Engineering a nanobody against a Myxococcota plasmid stabilization protein

The surface covered by this nanobody was a largely helical face of its target, a plasmid stabilization protein from Myxococcota. Aspartates and glutamates made the face strongly acidic, a patch of leucines lay among them, and a strand ran along one edge. All structures and binding effects described here are computed estimates that only experiments could confirm.

Target sequence: MRVVVLDEADAELTAAADWYEQEREGLGDDLLAETDRVLNAIASSPTTWPLVPGSKVVRRFLFTRFPYVAYFVIRDEHALVLAFGHTSRRPGYWRNRLK

Starting nanobody: QVQLVETGGGLVQPGGSLRLSCTASGFTFSDFSMRWVRQAPGKGLEWLSGINSGGSSTTYADSVKGRFTISRDNAKNTLYLQMNSLQPDDTAVYFCAARPSYKPFEPGSSNSEHYWGQGTQVTVSS

Here is the predicted structure of the unmutated complex.
């Protein structure tokens, strides 16, 4: 399945990678490498990942090495990634990105 | 061949302004997020600012917030850094860098491509 990443999600990921790279050379690259694995897993099996609690449509994919979550929905022709959110953020902060 | 070429550096008096440009070739510029990083004499790399692939989101280090403005023109494959109120502590080699964006994501891909420019010297001195 094709994966589309919202501009807001891309911006969040960009900021996170920059922040980790400032903490340690190469750590931002490690975040992006895990993002590749996450997005490929979503593309391969979009319906196998758990729904967000209280949602009928939004799914989540937890990162293994980093405290981040990919939030996405399944559309007719693609998976739409709404957010890459730090686990400390308010649950559902991305809800306004549902079009 | 991939290239990032910084221009616009030079000598400027304290309080002055400079605009740096970074011209990209050999890759699809609009598929990459961009950054400015500097290295002062005898110091490590300092991240300054980032901008996402579409230009809709910008971030700044506290040390430059309010003085520096990052922007991009995807039609010209060019990244910019407007630097105002320059002080001697801003003296450094300034680099642009490109990292993959996920805004178009191709299934089965790996976004490991990173590109760096050669840097341009900025010297702030009376």
């Amino acid at each position: 399945m094709r994966v589309v990443v919202l501009d807001e999600a891309d911006a969040e990921l960009t900021a996170a990678a920059d922040w980790y790279e400032q903490e340690r050379e190469g750590l931002g690259d490690d975040l992006l490498a895990e993002t590749d694995r996450v997005l490929n897993a979503i593309a391969s099996s979009p319906t196998t990942w758990p729904l967000v609690p209280g949602s009928k449509v939004v799914r989540r994919f937890l990162f293994t090495r980093f405290p981040y979550v990919a939030y996405f929905v399944i559309r007719d022709e693609h998976a739409l990634v709404l957010a890459f959110g730090h686990t400390s953020r308010r649950p559902g902060y991305w809800r306004n990105r549902l079009k | 061949q991939v290239q990032l070429v910084e221009t616009g550096g030079g000598l400027v008096q304290p309080g002055g302004s400079l605009r740096l440009s970074c011209t990209a070739s050999g890759f699809t510029f609009s598929d990459f997020s961009m950054r400015w990083v500097r290295q002062a004499p005898g110091k490590g790399l300092e991240w300054l600012s980032g901008i996402n692939s579409g230009g809709s989101s910008t971030t700044y280090a506290d040390s430059v917030k309010g003085r520096f403005t990052i922007s991009r023109d995807n039609a010209k494959n060019t990244l910019y850094l407007q630097m105002n109120s320059l002080q001697p502590d801003d003296t450094a080699v300034y680099f642009c860098a490109a990292r993959p964006s996920y805004k178009p994501f191709e299934p089965g891909s790996s976004n490991s491509e990173h590109y760096w420019g050669q840097g341009t010297q900025v010297t702030v001195s009376s």

Residues are numbered sequentially along each chain, without an antibody numbering scheme. In the starting model, the binder's third variable loop, CDR3, laid Tyr102 against target Leu13, Leu32 and Leu39, while binder Arg35, Arg99 and Lys103 formed salt bridges with the acidic surroundings. Each variant was built on, and compared with, the best design up to that point, called the baseline.

1. The predicted interaction with the target was essentially unaffected by R99Y. In CDR3, Arg99 had formed salt bridges with target Asp18, Glu21 and Asp29. Tyrosine gave these up, but hydrogen-bonded to Asp29 and still rested on target Leu32. New contacts from binder Trp47, Thr59 and Asp62 may have offset the lost charge pairs. The starting design remained the baseline.

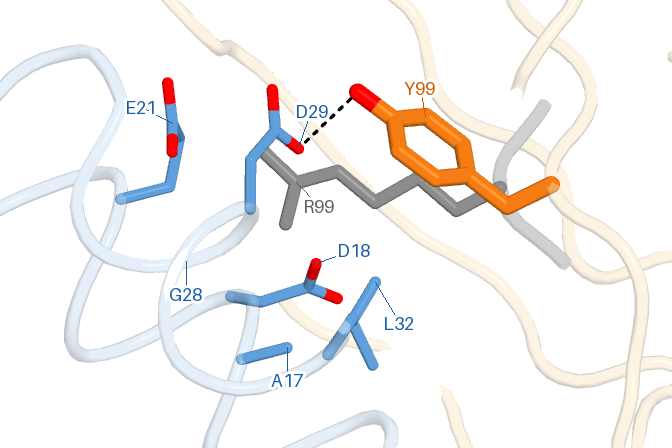
R99Y is shown near target Asp18, Glu21, Asp29 and Leu32, with the old side chain gray, the new one orange and the target residues blue. Only one of the repeated predictions is pictured each time, with dashes for its possible hydrogen bonds; some don't hold up in repeat predictions, and the text doesn't count them.

2. The CDR3 edits K103V, S110I and H114A rendered the binder far less sticky toward the target in the prediction. Lys103 had paired with target Asp7, His114 had hydrogen-bonded to target Asp29, and Ser110 had only grazed target Asp36. Placing three nonpolar side chains beside acids was plausibly costly, but the variant could not be positioned reliably and no single edit could be blamed. The edits were dropped.

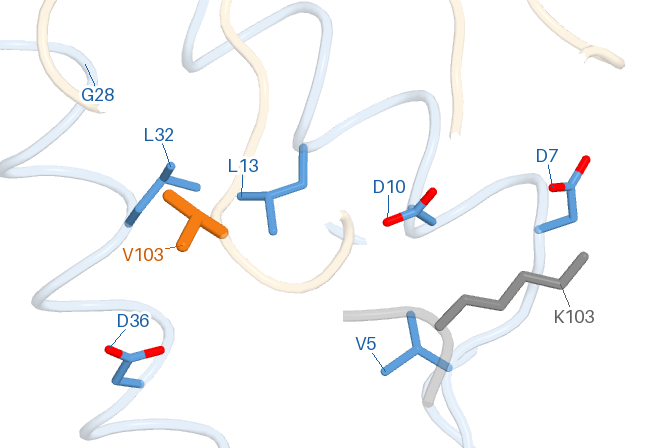
K103V is shown near target Val5, Asp7 and Asp10, with the variant laid onto the baseline's pose.

3. With Y102V, K103F and S110R engineered into CDR3, the target was expected to find the binder a looser partner. The edits removed the ring that covered the target's leucines and the charge that paired with its Asp7, and enlarged the peripheral residue 110. Valine may have been too short to span the patch, although the new contacts were too uncertain to tell. The baseline stood.

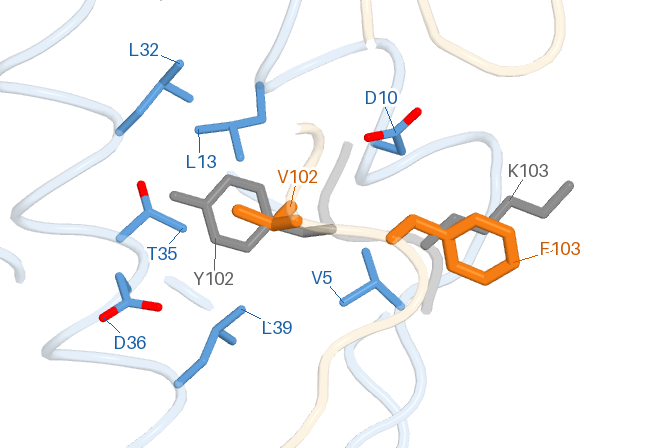
Y102V and K103F are shown with target Asp10, Leu13, Leu32 and Leu39.

4. The modelled interaction of the S33Y, R35K and F105W variant gained strength over the baseline. In CDR1, Tyr33 kept serine's contact with target Thr14 and reached on to hydrogen-bond with Asp18. Arg35 had formed a salt bridge with that aspartate, whereas Lys35 merely brushed target Asp29. In CDR3, Trp105 covered target Val3, Leu39 and Asn40 as phenylalanine had, extended to Ala43, and donated a hydrogen bond to Asp36. Larger rings bearing hydrogen-bond donors probably suited this mixed acidic and nonpolar surface, though the contributions were not separated. All three edits entered the baseline.

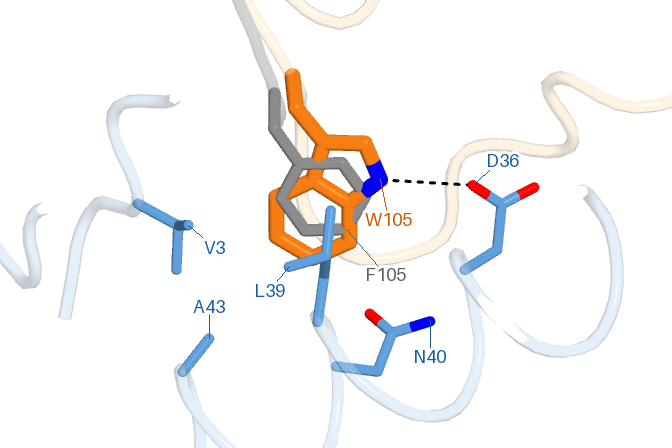
F105W is shown with target Val3, Asp36, Leu39, Asn40 and Ala43.

5. The computed effect of K103S on binding was favorable. At the target's strand edge, Lys103 had hydrogen-bonded to the Val5 backbone and formed a salt bridge with Asp7. Serine kept the first bond and replaced the second with a hydrogen bond. The backbones of binder residues 102 and 103 now bonded to target Asp10, and binder Arg99 gained a hydrogen bond to target Thr14. The smaller side chain may have let CDR3 settle more closely, outweighing the lost charge. K103S was carried forward.

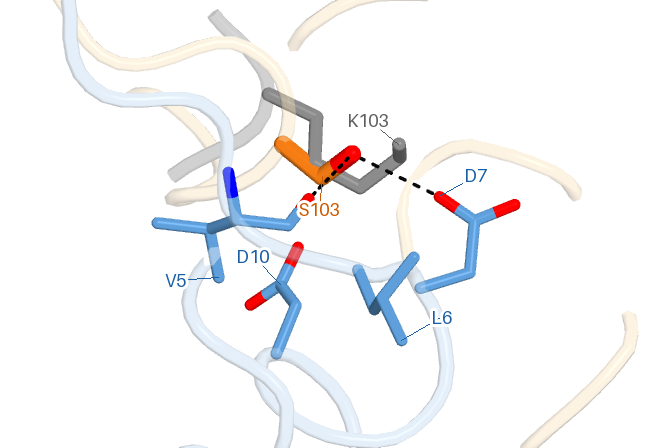
K103S is shown with target Val5, Leu6, Asp7 and Asp10.

6. With R99F, S101T and Y102K, the predicted association deteriorated sharply. The binder shifted, and Lys102 left the target's leucine patch for Val5, Asp7 and Asp10, as might be expected of a charged group near acids. Phe99 still touched target Leu32 but lacked the bond to Thr14. Thr101 turned a marginal contact with target Asp10 into a hydrogen bond and met Leu13. Loss of the ring at 102 was a likely cause, but was not isolated here. None of the edits was kept.

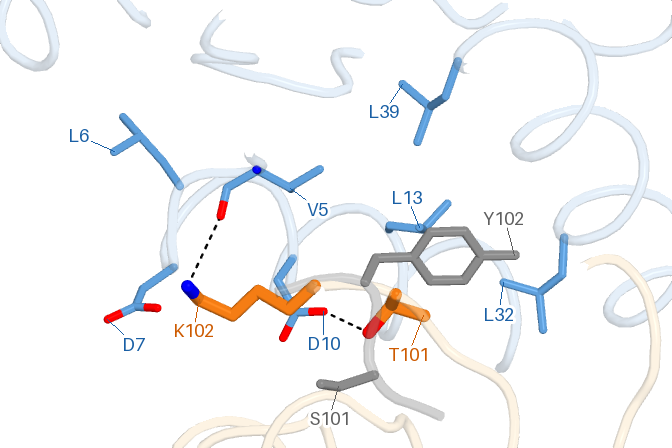
Y102K and S101T are shown with target Val5, Asp7, Asp10 and Leu13.

7. The computed interaction between the target and the Y102H variant suffered greatly. Like tyrosine, His102 hydrogen-bonded to target Asp10 and Asp36 and touched Leu13 and Leu32. Its smaller, more polar ring no longer reached Thr35, Leu39 or the Leu32 backbone, and binder Leu45 lost hold of target Glu25. The surviving hydrogen bonds apparently could not make up for poorer coverage of the patch. Tyr102 stayed.

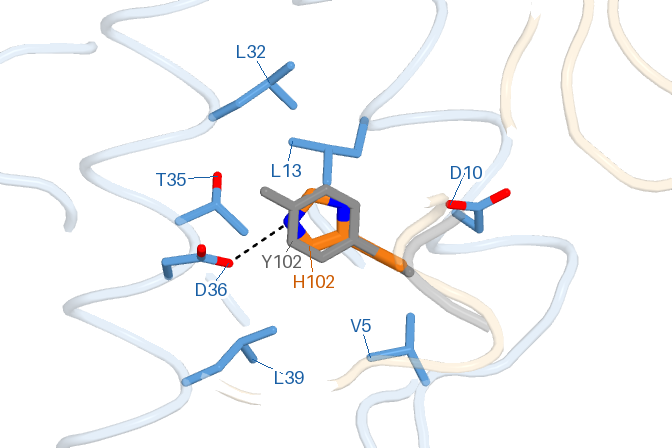
Y102H is shown with target Leu13, Leu32, Thr35, Asp36 and Leu39.

8. R99Y, made this time in the updated baseline, left the modelled binder much less sticky toward the target. Tyrosine preserved the contact with target Leu32 but lost arginine's hydrogen bond to Thr14, while binder Tyr102 and Ser103 each lost a contact with target Asp10. The same edit had been neutral in variant 1, so its cost seemed to depend on the surrounding residues, perhaps including the now bulkier binder residue 33. Arg99 was retained.

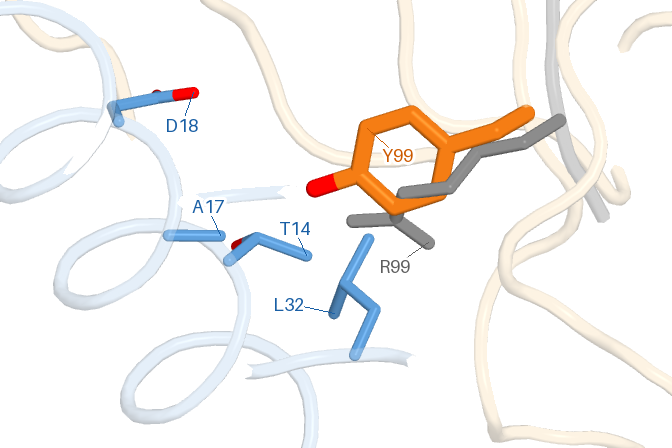
R99Y is shown with target Thr14, Ala17, Asp18 and Leu32.

9. Introducing S112G was predicted to give the target a looser partner. Late in CDR3, Ser112 had lain against target Leu32 and Ala33 and bonded to Asp36 through both backbone and side chain. Glycine made no lasting contact, and binder Trp105 slipped off target Ala43. The serine hydroxyl, a good partner for a carboxylate, probably helped to pin this end of the loop. The edit was discarded.

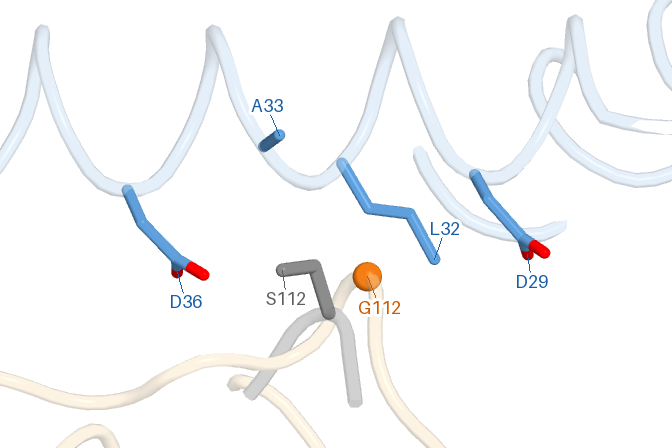
S112G is shown with target Asp29, Leu32, Ala33 and Asp36.

10. The interaction made by the Y102F variant kept roughly the computed strength of the baseline. Without a hydroxyl, Phe102 lost the hydrogen bonds to target Asp36 and the Leu32 backbone, yet it still covered Leu13, Leu32, Thr35 and Leu39. Binder Trp105 picked up a bond to target Asp36. Set beside Y102H, this suggested that the large nonpolar ring mattered more than the hydroxyl. The baseline kept its tyrosine.

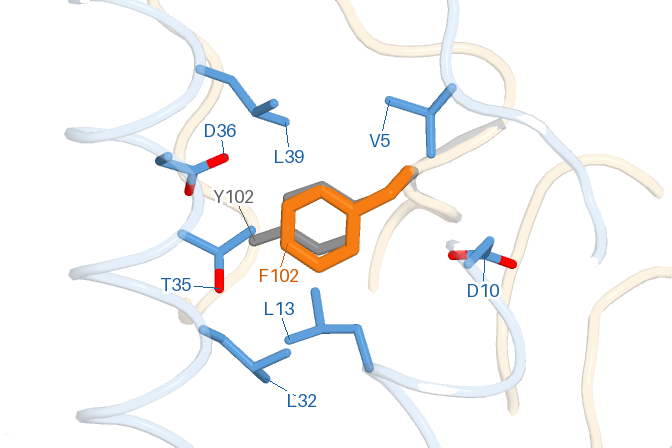
Y102F is shown with target Leu13, Leu32, Thr35, Asp36 and Leu39.

11. The combined effect of S103N, G108Q and S112R on predicted binding was highly detrimental. The three small CDR3 residues had made hydrogen bonds to target Asp7, Asn40 and Asp36, respectively. Larger side chains may have crowded these close approaches, even where arginine offered a complementary charge. No dependable model of the complex emerged to test this idea, and the baseline was unchanged.

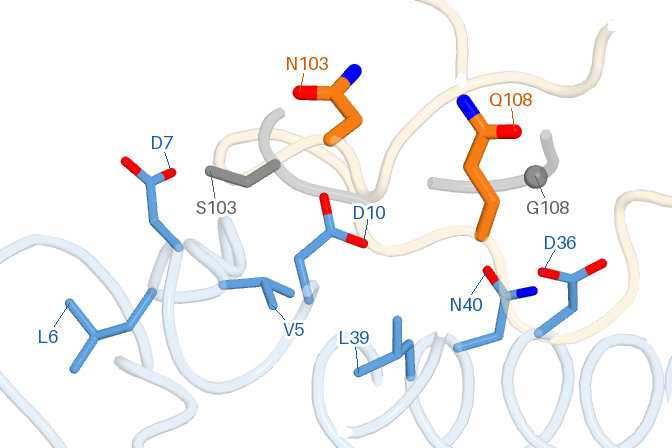
S103N and G108Q are shown near target Asp7, Asp10, Asp36 and Asn40, with the variant superimposed on the baseline's pose.

12. With Y33K, the modelled association weakened severely. Tyr33 in CDR1 had lain across target Thr14 and Asp18 and hydrogen-bonded to the latter. Where the lysine would sit remained uncertain, but the result suggested that a flexible positive side chain could not stand in for the ring, even beside an aspartate. Tyr33 was kept.

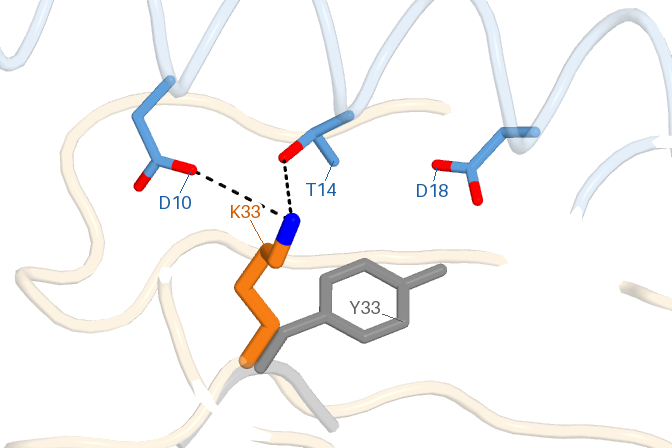
Y33K is shown with target Asp10, Thr14 and Asp18.

13. The interaction between the target and the Y102R variant was predicted to suffer heavily. No trustworthy arrangement of the complex was found, so arginine's contacts were unknown. Exchanging an aromatic ring for a charged group presumably matched the target's leucine patch poorly. The edit was set aside.

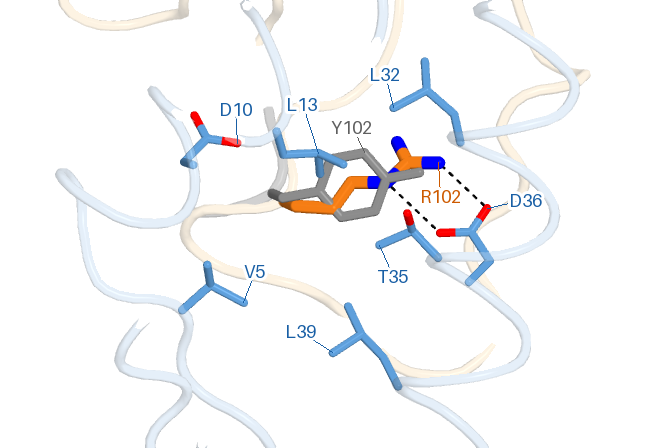
Y102R is shown with target Leu13, Leu32, Asp36 and Leu39.

14. Together, R99F, S101Y and Y102L greatly reduced the binder's computed stickiness toward the target. They removed the arginine that bonded to target Thr14, added bulk beside Asp10, and put a branched side chain in place of the ring on the leucine patch. Hydrophobicity alone may not have sufficed at 102, but with three edits and no reliable placement this remained a conjecture. The baseline stood.

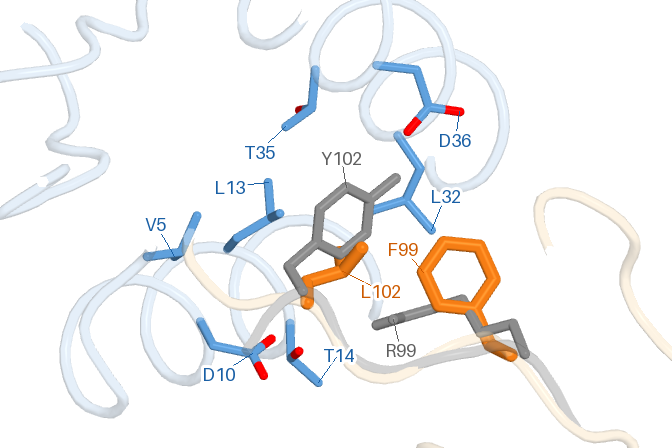
Y102L and R99F are shown near target Leu13, Thr14 and Leu32, with the variant laid onto the baseline's pose.

15. With S57A, P104V and S109G built in, the target was expected to find the binder a much tighter partner. Neither residue 57 in CDR2 nor residue 104 in CDR3 touched the target steadily before or after, and residue 109 stayed at the fringe near target Asp36. Elsewhere, binder Ser101 and Trp105 gained hydrogen bonds to target Asp10 and Asp36, respectively, while binder Ser103 lost its bonds to target Val5 and Asp10. These exchanges did not explain so large a gain. Removing a proline and adding a glycine may have relaxed the loop, but no edit was tested alone. All three joined the baseline.

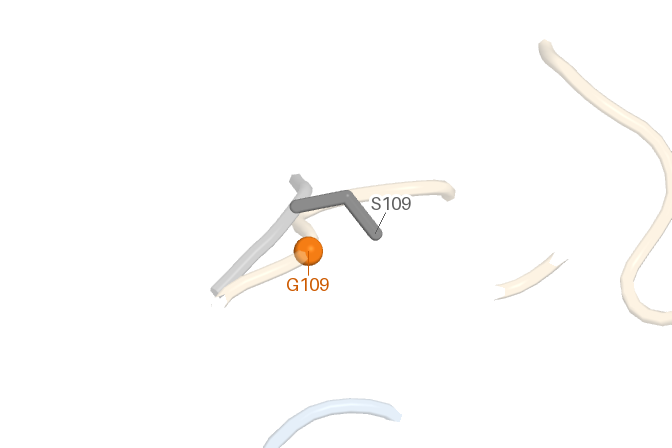
S109G is shown with no target residue close enough to be drawn.

16. The variant carrying Y33L, Y102Q and S112G lost a great deal of predicted strength against the baseline. It lacked the ring over target Thr14 and Asp18, the ring over the leucines, and the serine that bonded to Asp36. Its own contacts could not be established. Each position had already proved sensitive to a single edit, so all three may have contributed. None was adopted.

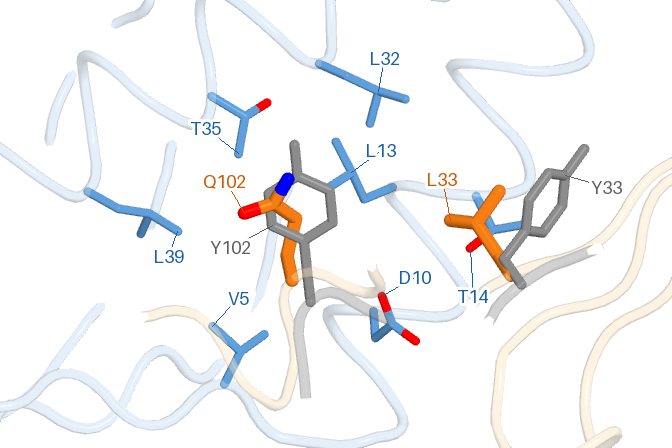
Y102Q and Y33L are shown with target Leu13, Thr14, Leu32 and Leu39.

17. The effect of Y102R, S103I and G109S on computed binding was strongly detrimental. Arg102 formed a salt bridge with target Asp36 and touched Leu32 and Leu39, but abandoned Asp10, Leu13 and Thr35. Ile103 exchanged the hydrogen bond to target Asp7 for backbone pairing with Val5, and the Ser109 backbone bonded to target Asn40. Framework contacts with target Glu21 and Glu25 disappeared. In keeping with variant 13, the new polar bonds probably failed to repay the loss of the ring. The edits were rejected.

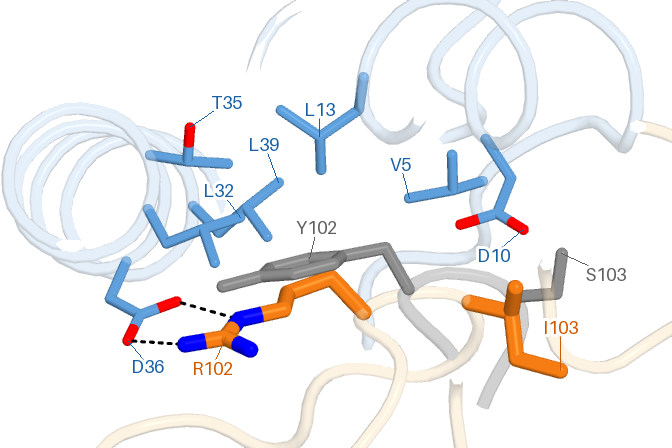
Y102R and S103I are shown with target Val5, Asp10, Leu32, Asp36 and Leu39.

The best design was variant 15, which carried S33Y, R35K, S57A, K103S, P104V, F105W and S109G and was predicted to bind far better than the starting nanobody.

Final sequence: QVQLVETGGGLVQPGGSLRLSCTASGFTFSDFYMKWVRQAPGKGLEWLSGINSGGSATTYADSVKGRFTISRDNAKNTLYLQMNSLQPDDTAVYFCAARPSYSVWEPGGSNSEHYWGQGTQVTVSS

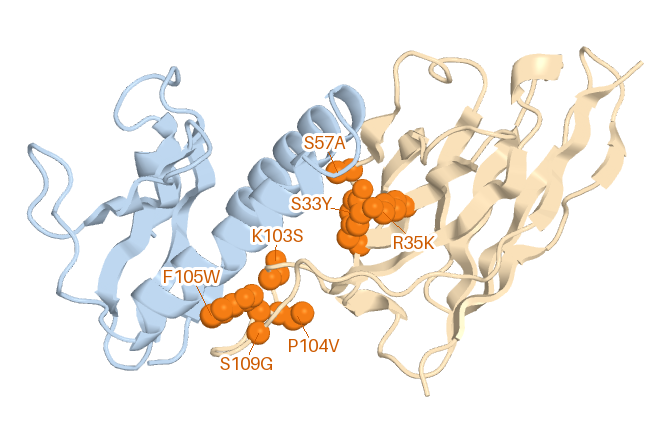
The whole final complex is shown with the target pale blue, the binder pale orange and the side chains that differ from the start as orange spheres.

Above all, the predictions favored a large aromatic ring at binder position 102, either tyrosine or phenylalanine, spread across target Leu13, Leu32, Thr35 and Leu39. Around it they favored side chains that combined surface contact with hydrogen bonding: Tyr33 against target Thr14 and Asp18, Arg99 against target Thr14 and Leu32 in the later designs, and Trp105 against target Val3, Asp36 and Leu39. Tyr33 and Trp105 arrived together with Lys35, so their separate gains were unknown. Serines were preferred at 103 and 112, facing target Asp7 and Asp36, and the combination of Ala57, Val104 and Gly109 was favored despite making little direct contact. Framework Leu45 and Trp47 extended the interface to target Glu21, Gln22 and Glu25.

The predictions disfavored histidine or a charged residue at 102, glycine at 112, and the joint enlargement of residues 103, 108 and 112. They also gave no general reward for positive charge: despite the target's acidity, lysine fared worse than tyrosine at 33 and worse than serine at 103. The favored binder covered the leucine patch with aromatic rings and met the surrounding acids mainly with neutral hydrogen-bond donors.